# Fitting a minibinder to a YubB ferredoxin-like domain

The site on this YubB ferredoxin-like domain-containing protein from *Treponema primitia* poses a mixed chemical problem. Aromatic rings and a methionine offer greasy surface, but they lie among charged side chains and polar backbone groups. A binder has to cover the former without stripping water from the latter and leaving them unpaired.

Target sequence: MPNWCESCLKAEGDRKDVDTFLSECFSANENKRKTLDFEKIIPLGEPGEDWYDQHRDNWGTKWNVSDCDIDDDGGPVTVWFETAWSPPIPILEALTKKYTALSFTLEYNEGGMGFRGVFESRQGEVIRDDSWEMTREDMVELGYLDVDADEDEEATGGN

Starting binder, 65 residues: RGYSAEEIREFFSSLDAPELQELFDYYVEEKGYPPSLAVGMVLWPDNFDSFEEFKEKFEEFKKQQ

Predicted complex (target, then binder):
Amino acid sequence: MPNWCESCLKAEGDRKDVDTFLSECFSANENKRKTLDFEKIIPLGEPGEDWYDQHRDNWGTKWNVSDCDIDDDGGPVTVWFETAWSPPIPILEALTKKYTALSFTLEYNEGGMGFRGVFESRQGEVIRDDSWEMTREDMVELGYLDVDADEDEEATGGN
Amino acid sequence: RGYSAEEIREFFSSLDAPELQELFDYYVEEKGYPPSLAVGMVLWPDNFDSFEEFKEKFEEFKKQQ
């Protein structure tokens, strides 16, 4: 089982442009749920012998999204999803170049290896692409570290 | 625990996996990824069945240094 990189994608802009993004970059899965679809954004086609390298190099992660949660109140849309091991940064780069009327933010974290990051773009320009090792404060904020439990145990050995 | 890029490079070298080491270095040096993310980018398909296997073998390697 892979480590899951948790992602929150936000798309902001005029409603018509948000609707176009939702129409073009999402597919119905087997349960008829709308799901973000990397194949719609960077098509790779039928898997070949080197499918893993192609996914890594072109999508930035091992697999397509299998399911997601979409929060859409008619303004900005927020999409919560997971990817195996790593965030889909090449996908965000492609979205940035294609949907120049939108702003995108991807916030992501992976608690097993302990990294966190933020990708941000506006008007077709990447304005932030930061990744870092989680601090203790990050781990508490994201729920990977329970301050009360650590405090009570005074963890012998400092782990 | 944070991961040291130097220690991870040495570990990949010990596995006779130069493609993994080169790819790891690309993500750390050119993409500016922290070592923890760079490892995630290169972990599959060839050398480990799981993240737990990676951690176990890496810790064992460090103890032998």
């Amino acid at each position: 089982m892979p480590n899951w990189c948790e992602s929150c994608l936000k798309a902001e802009g005029d409603r018509k442009d948000v609707d176009t993004f939702l129409s073009e970059c999402f597919s119905a899965n087997e349960n008829k749920r709308k799901t973000l679809d990397f194949e719609k954004i960077i098509p790779l086609g039928e898997p070949g012998e080197d499918w893993y390298d192609q996914h890594r190099d072109n999508w930035g992660t091992k697999w397509n999204v299998s399911d997601c949660d979409i929060d859409d109140d008619g303004g900005p849309v927020t999409v919560w999803f997971e990817t195996a091991w790593s965030p889909p940064i090449p996908i965000l780069e492609a979205l940035t170049k294609k949907y120049t009327a939108l702003s995108f933010t991807l916030e992501y974290n992976e608690g097993g290896m302990g990294f966190r990051g933020v990708f941000e773009s506006r008007q077709g320009e990447v304005i932030r692409d930061d990744s870092w090792e989680m601090t203790r404060e990050d781990m508490v904020e994201l729920g990977y570290l329970d301050v009360d439990a650590d405090e009570d145990e005074e963890a012998t050995g400092g782990n | 625990r944070g991961y040291s890029a130097e220690e991870i490079r040495e570990f990949f070298s010990s596995l006779d996996a130069p493609e993994l080491q080169e790819l790891f270095d690309y993500y750390v040096e050119e993409k500016g990824y922290p070592p923890s993310l760079a490892v995630g980018m290169v972990l599959w398909p060839d050398n480990f069945d799981s993240f737990e296997e990676f951690k176990e073998k890496f810790e064992e390697f460090k103890k032998q240094q």

All complex structures here were computed, and effects on binding were inferred from those models rather than measured. Each candidate was made from the best design so far and compared with it. Substitutions always refer to the binder.

## Helix 3 and its flanking loops

The first candidate, Gly40→Trp + Val42→Met, was predicted to bind far worse. Gly40 had only grazed target Trp85, and Val42 target Tyr52. The candidate could not be placed reliably on the target. An indole replacing a single hydrogen may have found no room, though the methionine could also have contributed.

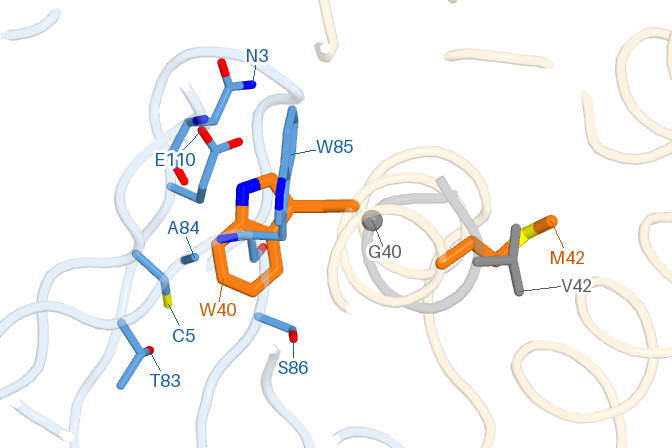
Gly40→Trp + Val42→Met laid onto the earlier pose near target Trp85 and Ser86, with old side chains gray, new ones orange and target residues blue. Only one of the repeated predictions is pictured each time, with dashes for its possible hydrogen bonds; some don't hold up in repeat predictions, and the text doesn't count them.

Pro34→Met + Trp44→Val was predicted to impair binding. Pro34 had rested against target Ser131, Trp132 and Glu133, while Trp44 lay on target Trp85 and hydrogen-bonded to target Tyr52 through its backbone. Two contact patches changed together and no dependable pose emerged, so neither substitution could be singled out.

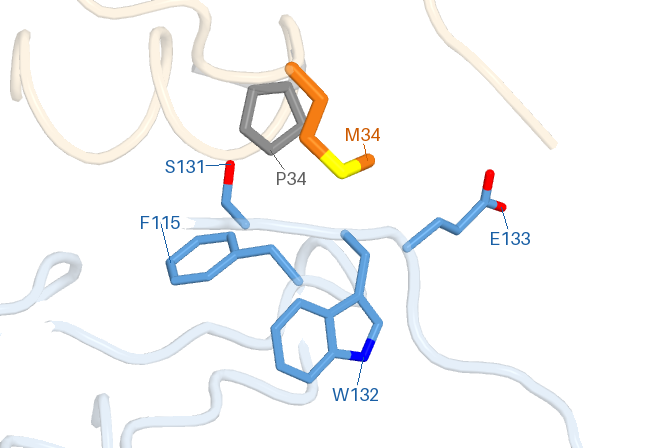
Pro34→Met beside target Ser131, Trp132 and Glu133.

With Tyr3→Gln, predicted binding was essentially unchanged. The tyrosine had packed against target Met113, whereas glutamine merely brushed it and target Glu133. Gains elsewhere, including a hydrogen bond from binder Ser36 to the target Met113 backbone, may have compensated. Tyr3 was retained.

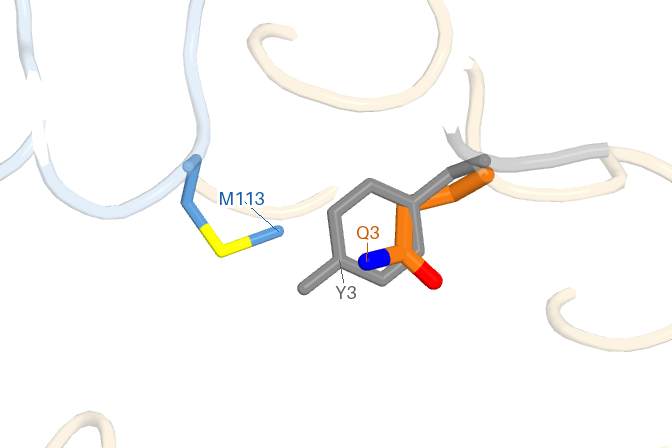
Tyr3→Gln next to target Met113.

Met41→Glu was predicted to be harmful. Methionine had lain against target Gly60, and the glutamate candidate gave no trustworthy pose. Glycine has no side chain to pair with a charge, so burying a carboxylate there was plausibly costly.

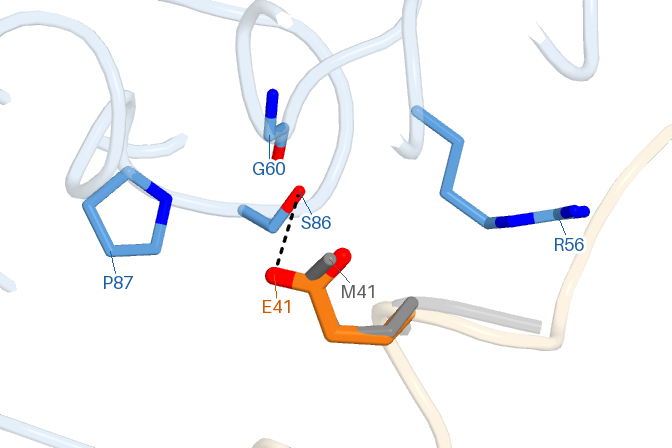
Met41→Glu near target Arg56, Gly60 and Ser86.

Leu37→Ile greatly reduced predicted binding. Leucine had nestled against target Ser86 and Phe115, but its isomer left the binder's placement uncertain. Isoleucine is similarly greasy yet branches nearer the backbone, which suggested that shape mattered here.

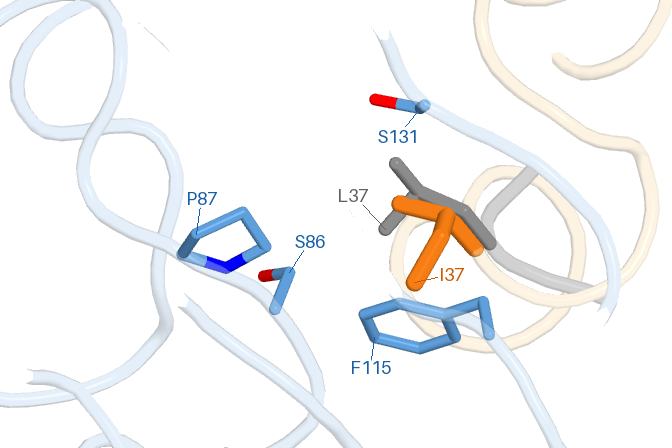
Leu37→Ile laid onto the earlier pose, with target Ser86, Pro87 and Phe115.

## The surface around target Met113 and Trp85

The candidate carrying Ser36→Asp + Phe51→Leu was predicted to bind much worse. Ser36 had touched target Met113 and Phe115 and hydrogen-bonded to target Glu133. Phe51 had covered target Asn3, Trp85, Gly112 and Met113. No convincing complex formed in the model. Aspartate could repel the glutamate and leucine would cover less surface, but these effects were not separated.

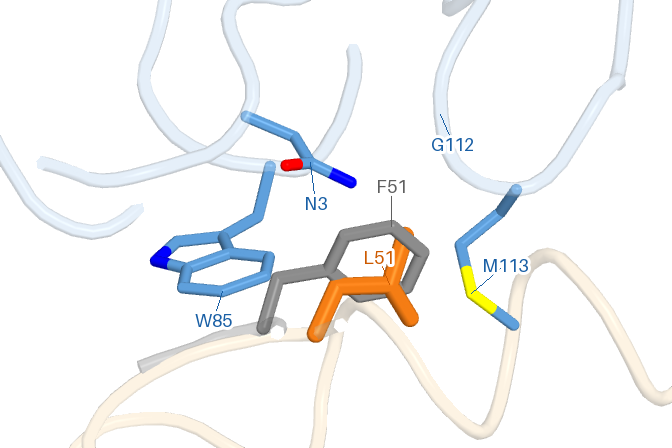
Phe51→Leu among target Asn3, Trp85, Gly112 and Met113.

Predicted binding was also reduced by Met41→Ala + Trp44→Ser, which left the pose unresolved. The side chains that had met target Gly60 and Trp85 both became much smaller. Their combined loss of packing was a possible cause.

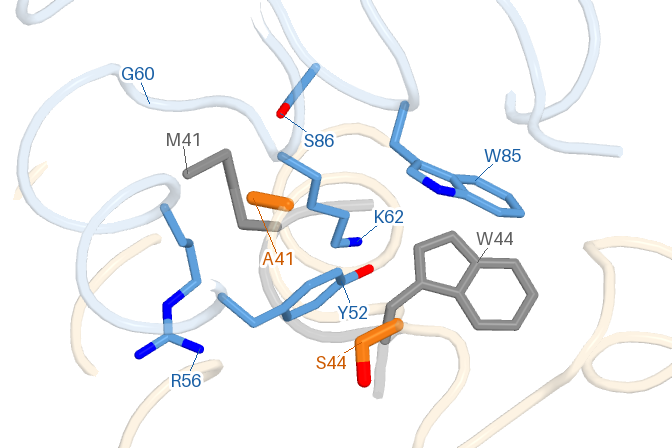
Met41→Ala + Trp44→Ser near target Tyr52, Gly60 and Trp85.

Ser36→Thr was predicted to impair binding. Threonine kept a hydroxyl that could in principle bond to target Glu133, yet no reliable pose was found. Its extra methyl may have crowded target Met113 and Phe115 or suited the helix less well.

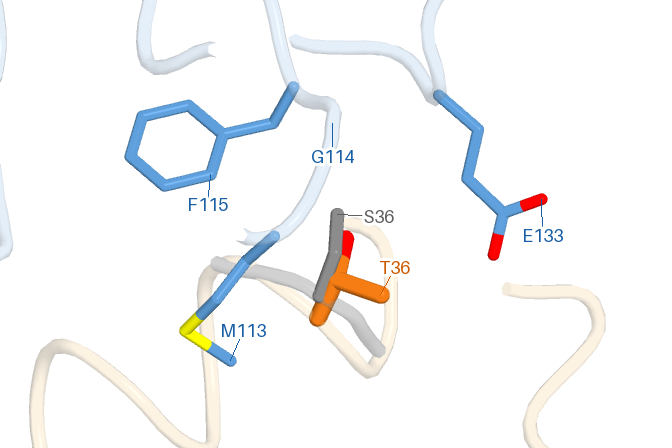
Ser36→Thr beside target Met113, Phe115 and Glu133.

Tyr33→Phe + Leu43→Val was predicted to be harmless, though it brought no gain and was not kept. Tyr33 had skimmed target Ile89 and Ser131, and phenylalanine still skimmed the serine. Valine lost the leucine's contact with target Trp85. In this pose, that contact and the tyrosine hydroxyl both seemed dispensable.

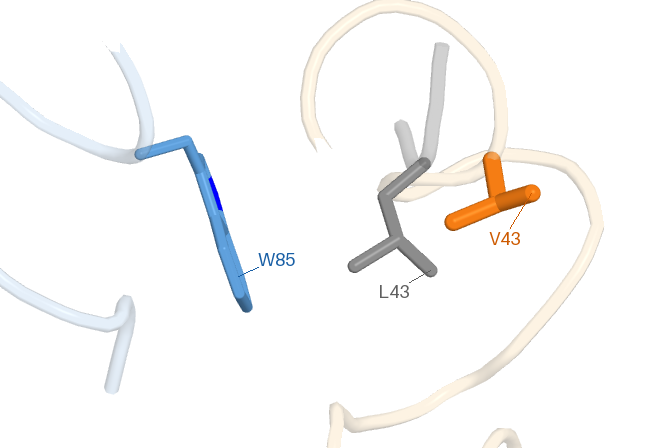
Leu43→Val near target Trp85.

## The edge at target Ser131 and Glu133

With Pro35→Leu, the binder was predicted to bind worse and had no well-defined placement. Pro35 had made only glancing contact with target Glu133, too little to explain the result. Proline restricts the backbone and may have helped set the start of helix 3.

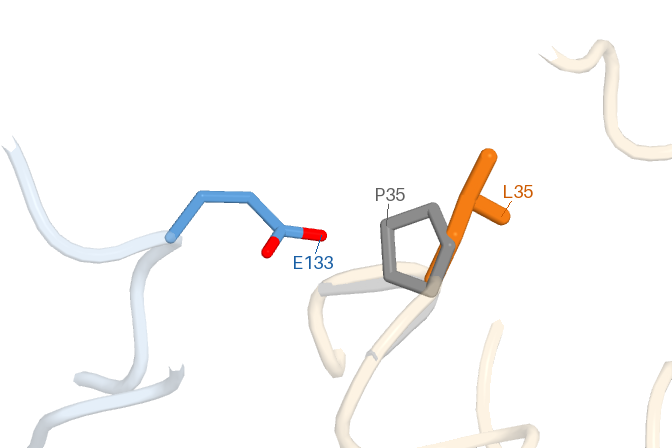
Pro35→Leu next to target Glu133.

Tyr33→Val was predicted to be harmful, and its pose was uncertain too. The tyrosine's light contacts with target Ile89 and Ser131 offered little explanation. Since phenylalanine had been tolerated, the ring may have supported the binder's loop in a way that valine could not.

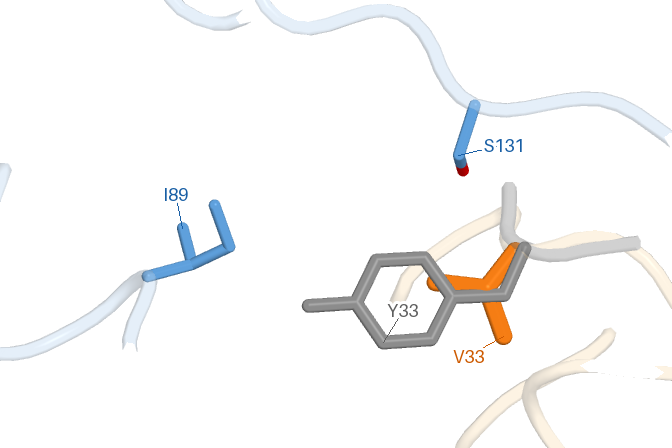
Tyr33→Val near target Ile89 and Ser131.

Arg1→Gly + Ser50→Gly was predicted to improve binding. Neither original residue had held a steady contact with the target. Gly1 now brushed target Glu133, Gly50 stayed clear, and binder Met41 gained packing against target Arg56. These small changes did not clearly account for the benefit, nor could it be assigned to either glycine. The candidate became the best design so far.

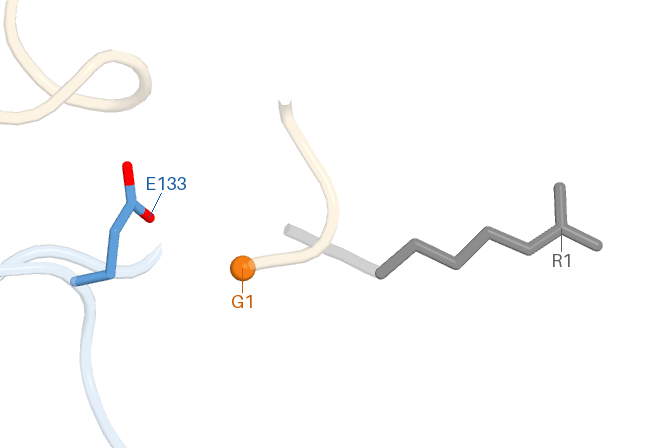
Arg1→Gly near target Glu133, with the old binder laid onto the new pose.

## The loop facing target Tyr52

Trp44→His was predicted to bind far better. In the best design so far, the tryptophan had spread across target His55, Arg56, Lys62 and Trp85. Histidine instead packed against target Tyr52 and hydrogen-bonded to target Asp53. A compact polar ring could do both jobs, which the valine and serine tried earlier were less equipped for.

The pose also shifted. Binder Lys31 formed salt bridges with target Glu93 and Asp129, and binder Tyr33 hydrogen-bonded to that aspartate, giving its hydroxyl a role. Some contacts were lost, including the backbone bond from binder Ser36 to target Glu133. The benefit probably reflected this reseating as well as the local chemistry, and His44 was carried forward.

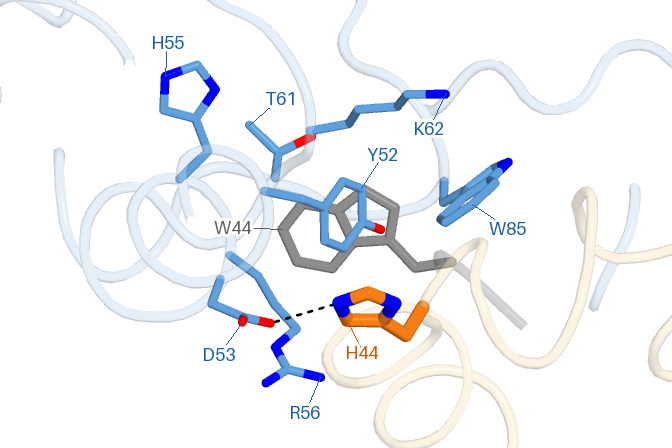
Trp44→His among target Tyr52, Asp53, Arg56 and Trp85.

## The faces of helices 3 and 4

Leu37→Ile, tried in this new background, was predicted to bind far worse. Leucine now sat against target Pro87, Tyr108 and Phe115, and isoleucine again yielded no credible pose. The same result in both settings strengthened the case for leucine's particular shape.

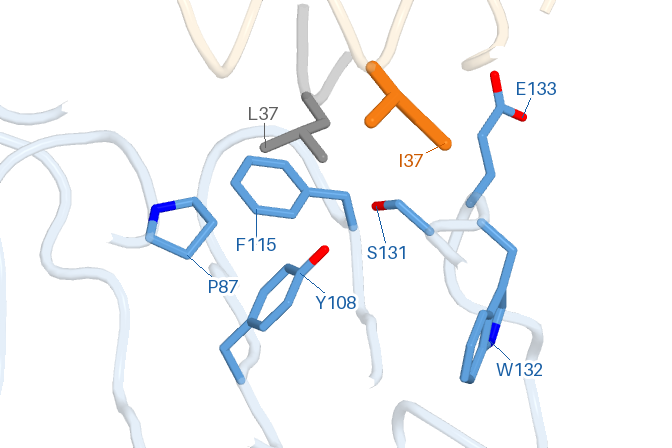
Leu37→Ile against target Pro87, Tyr108 and Phe115.

Glu52→Asp + Phe54→Ile was predicted to impair binding severely. Glu52 had just reached target Asn3, and Phe54 had packed against target Met113. Neither replacement kept a steady contact. The binder moved, gaining some contacts but losing Tyr3's packing on target Met113 and Lys31's salt bridge to target Glu93. Loss of aromatic cover over the methionine was a plausible cause, although Phe54→Ile was not tested alone.

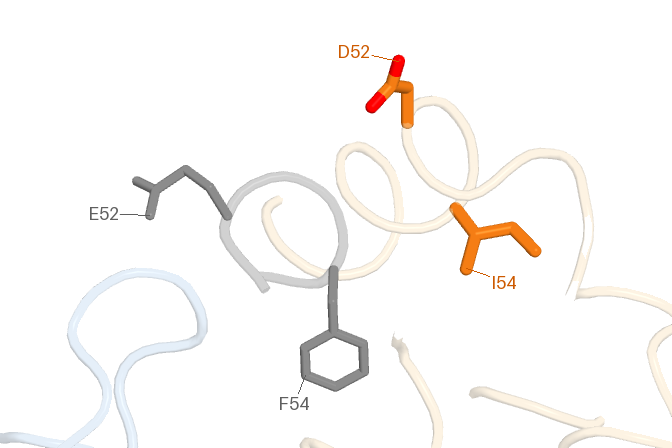
Glu52→Asp + Phe54→Ile, with the old binder laid onto the new pose and no target residue close enough to be drawn.

## The strand carrying target Trp132

Pro34→Ser was predicted to be helpful. Serine preserved the proline's packing on target Ser131, Trp132 and Glu133, while adding a backbone hydrogen bond to Ser131 and a side-chain one to Glu133. Its small hydroxyl, absent from both proline and the methionine tried earlier, seemed well suited to this polar strand. Binder Gly1 and Ser36 also gained bonds to the target Met113 backbone, while Leu23 and Met41 lost packing contacts. The substitution was kept.

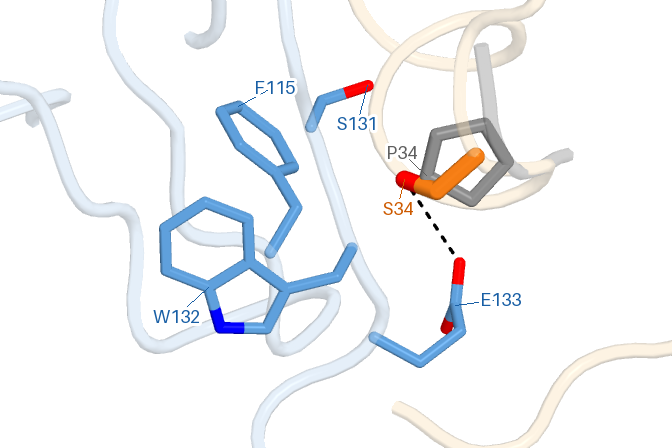
Pro34→Ser beside target Ser131, Trp132 and Glu133.

## The whole interface

The best design overall combined Arg1→Gly + Pro34→Ser + Trp44→His + Ser50→Gly. It was predicted to bind far better than the starting binder, with a confidently modelled interface.

Final sequence: GGYSAEEIREFFSSLDAPELQELFDYYVEEKGYSPSLAVGMVLHPDNFDGFEEFKEKFEEFKKQQ

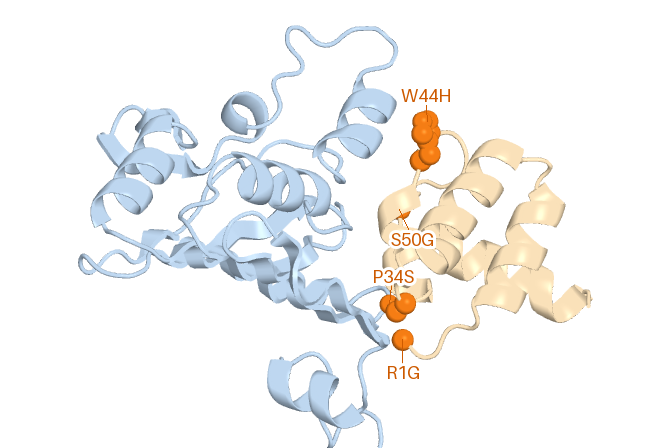
The final complex, with the target pale blue, the binder pale orange and side chains that differ from the start shown as orange spheres.

The predictions favored a closely fitted hydrophobic center. Binder Leu37 sat against target Pro87, Tyr108 and Phe115, while Phe51 and Phe54 covered target Met113, with Phe51 also reaching target Trp85. The support for leucine was direct, but that for the phenylalanines, and for a minimal Gly40, came from paired substitutions.

Around this center, the models favored matched polar partners: small serines at binder positions 34 and 36 for target Glu133, histidine at 44 for target Tyr52 and Asp53, and lysine at 31 for target Glu93 and Asp129. They also favored keeping a ring at binder position 33 and proline at 35. They argued against branching near the backbone at 33, 36 or 37, against a carboxylate at 41 and, less certainly, against bulk at 40 or an acid at 36.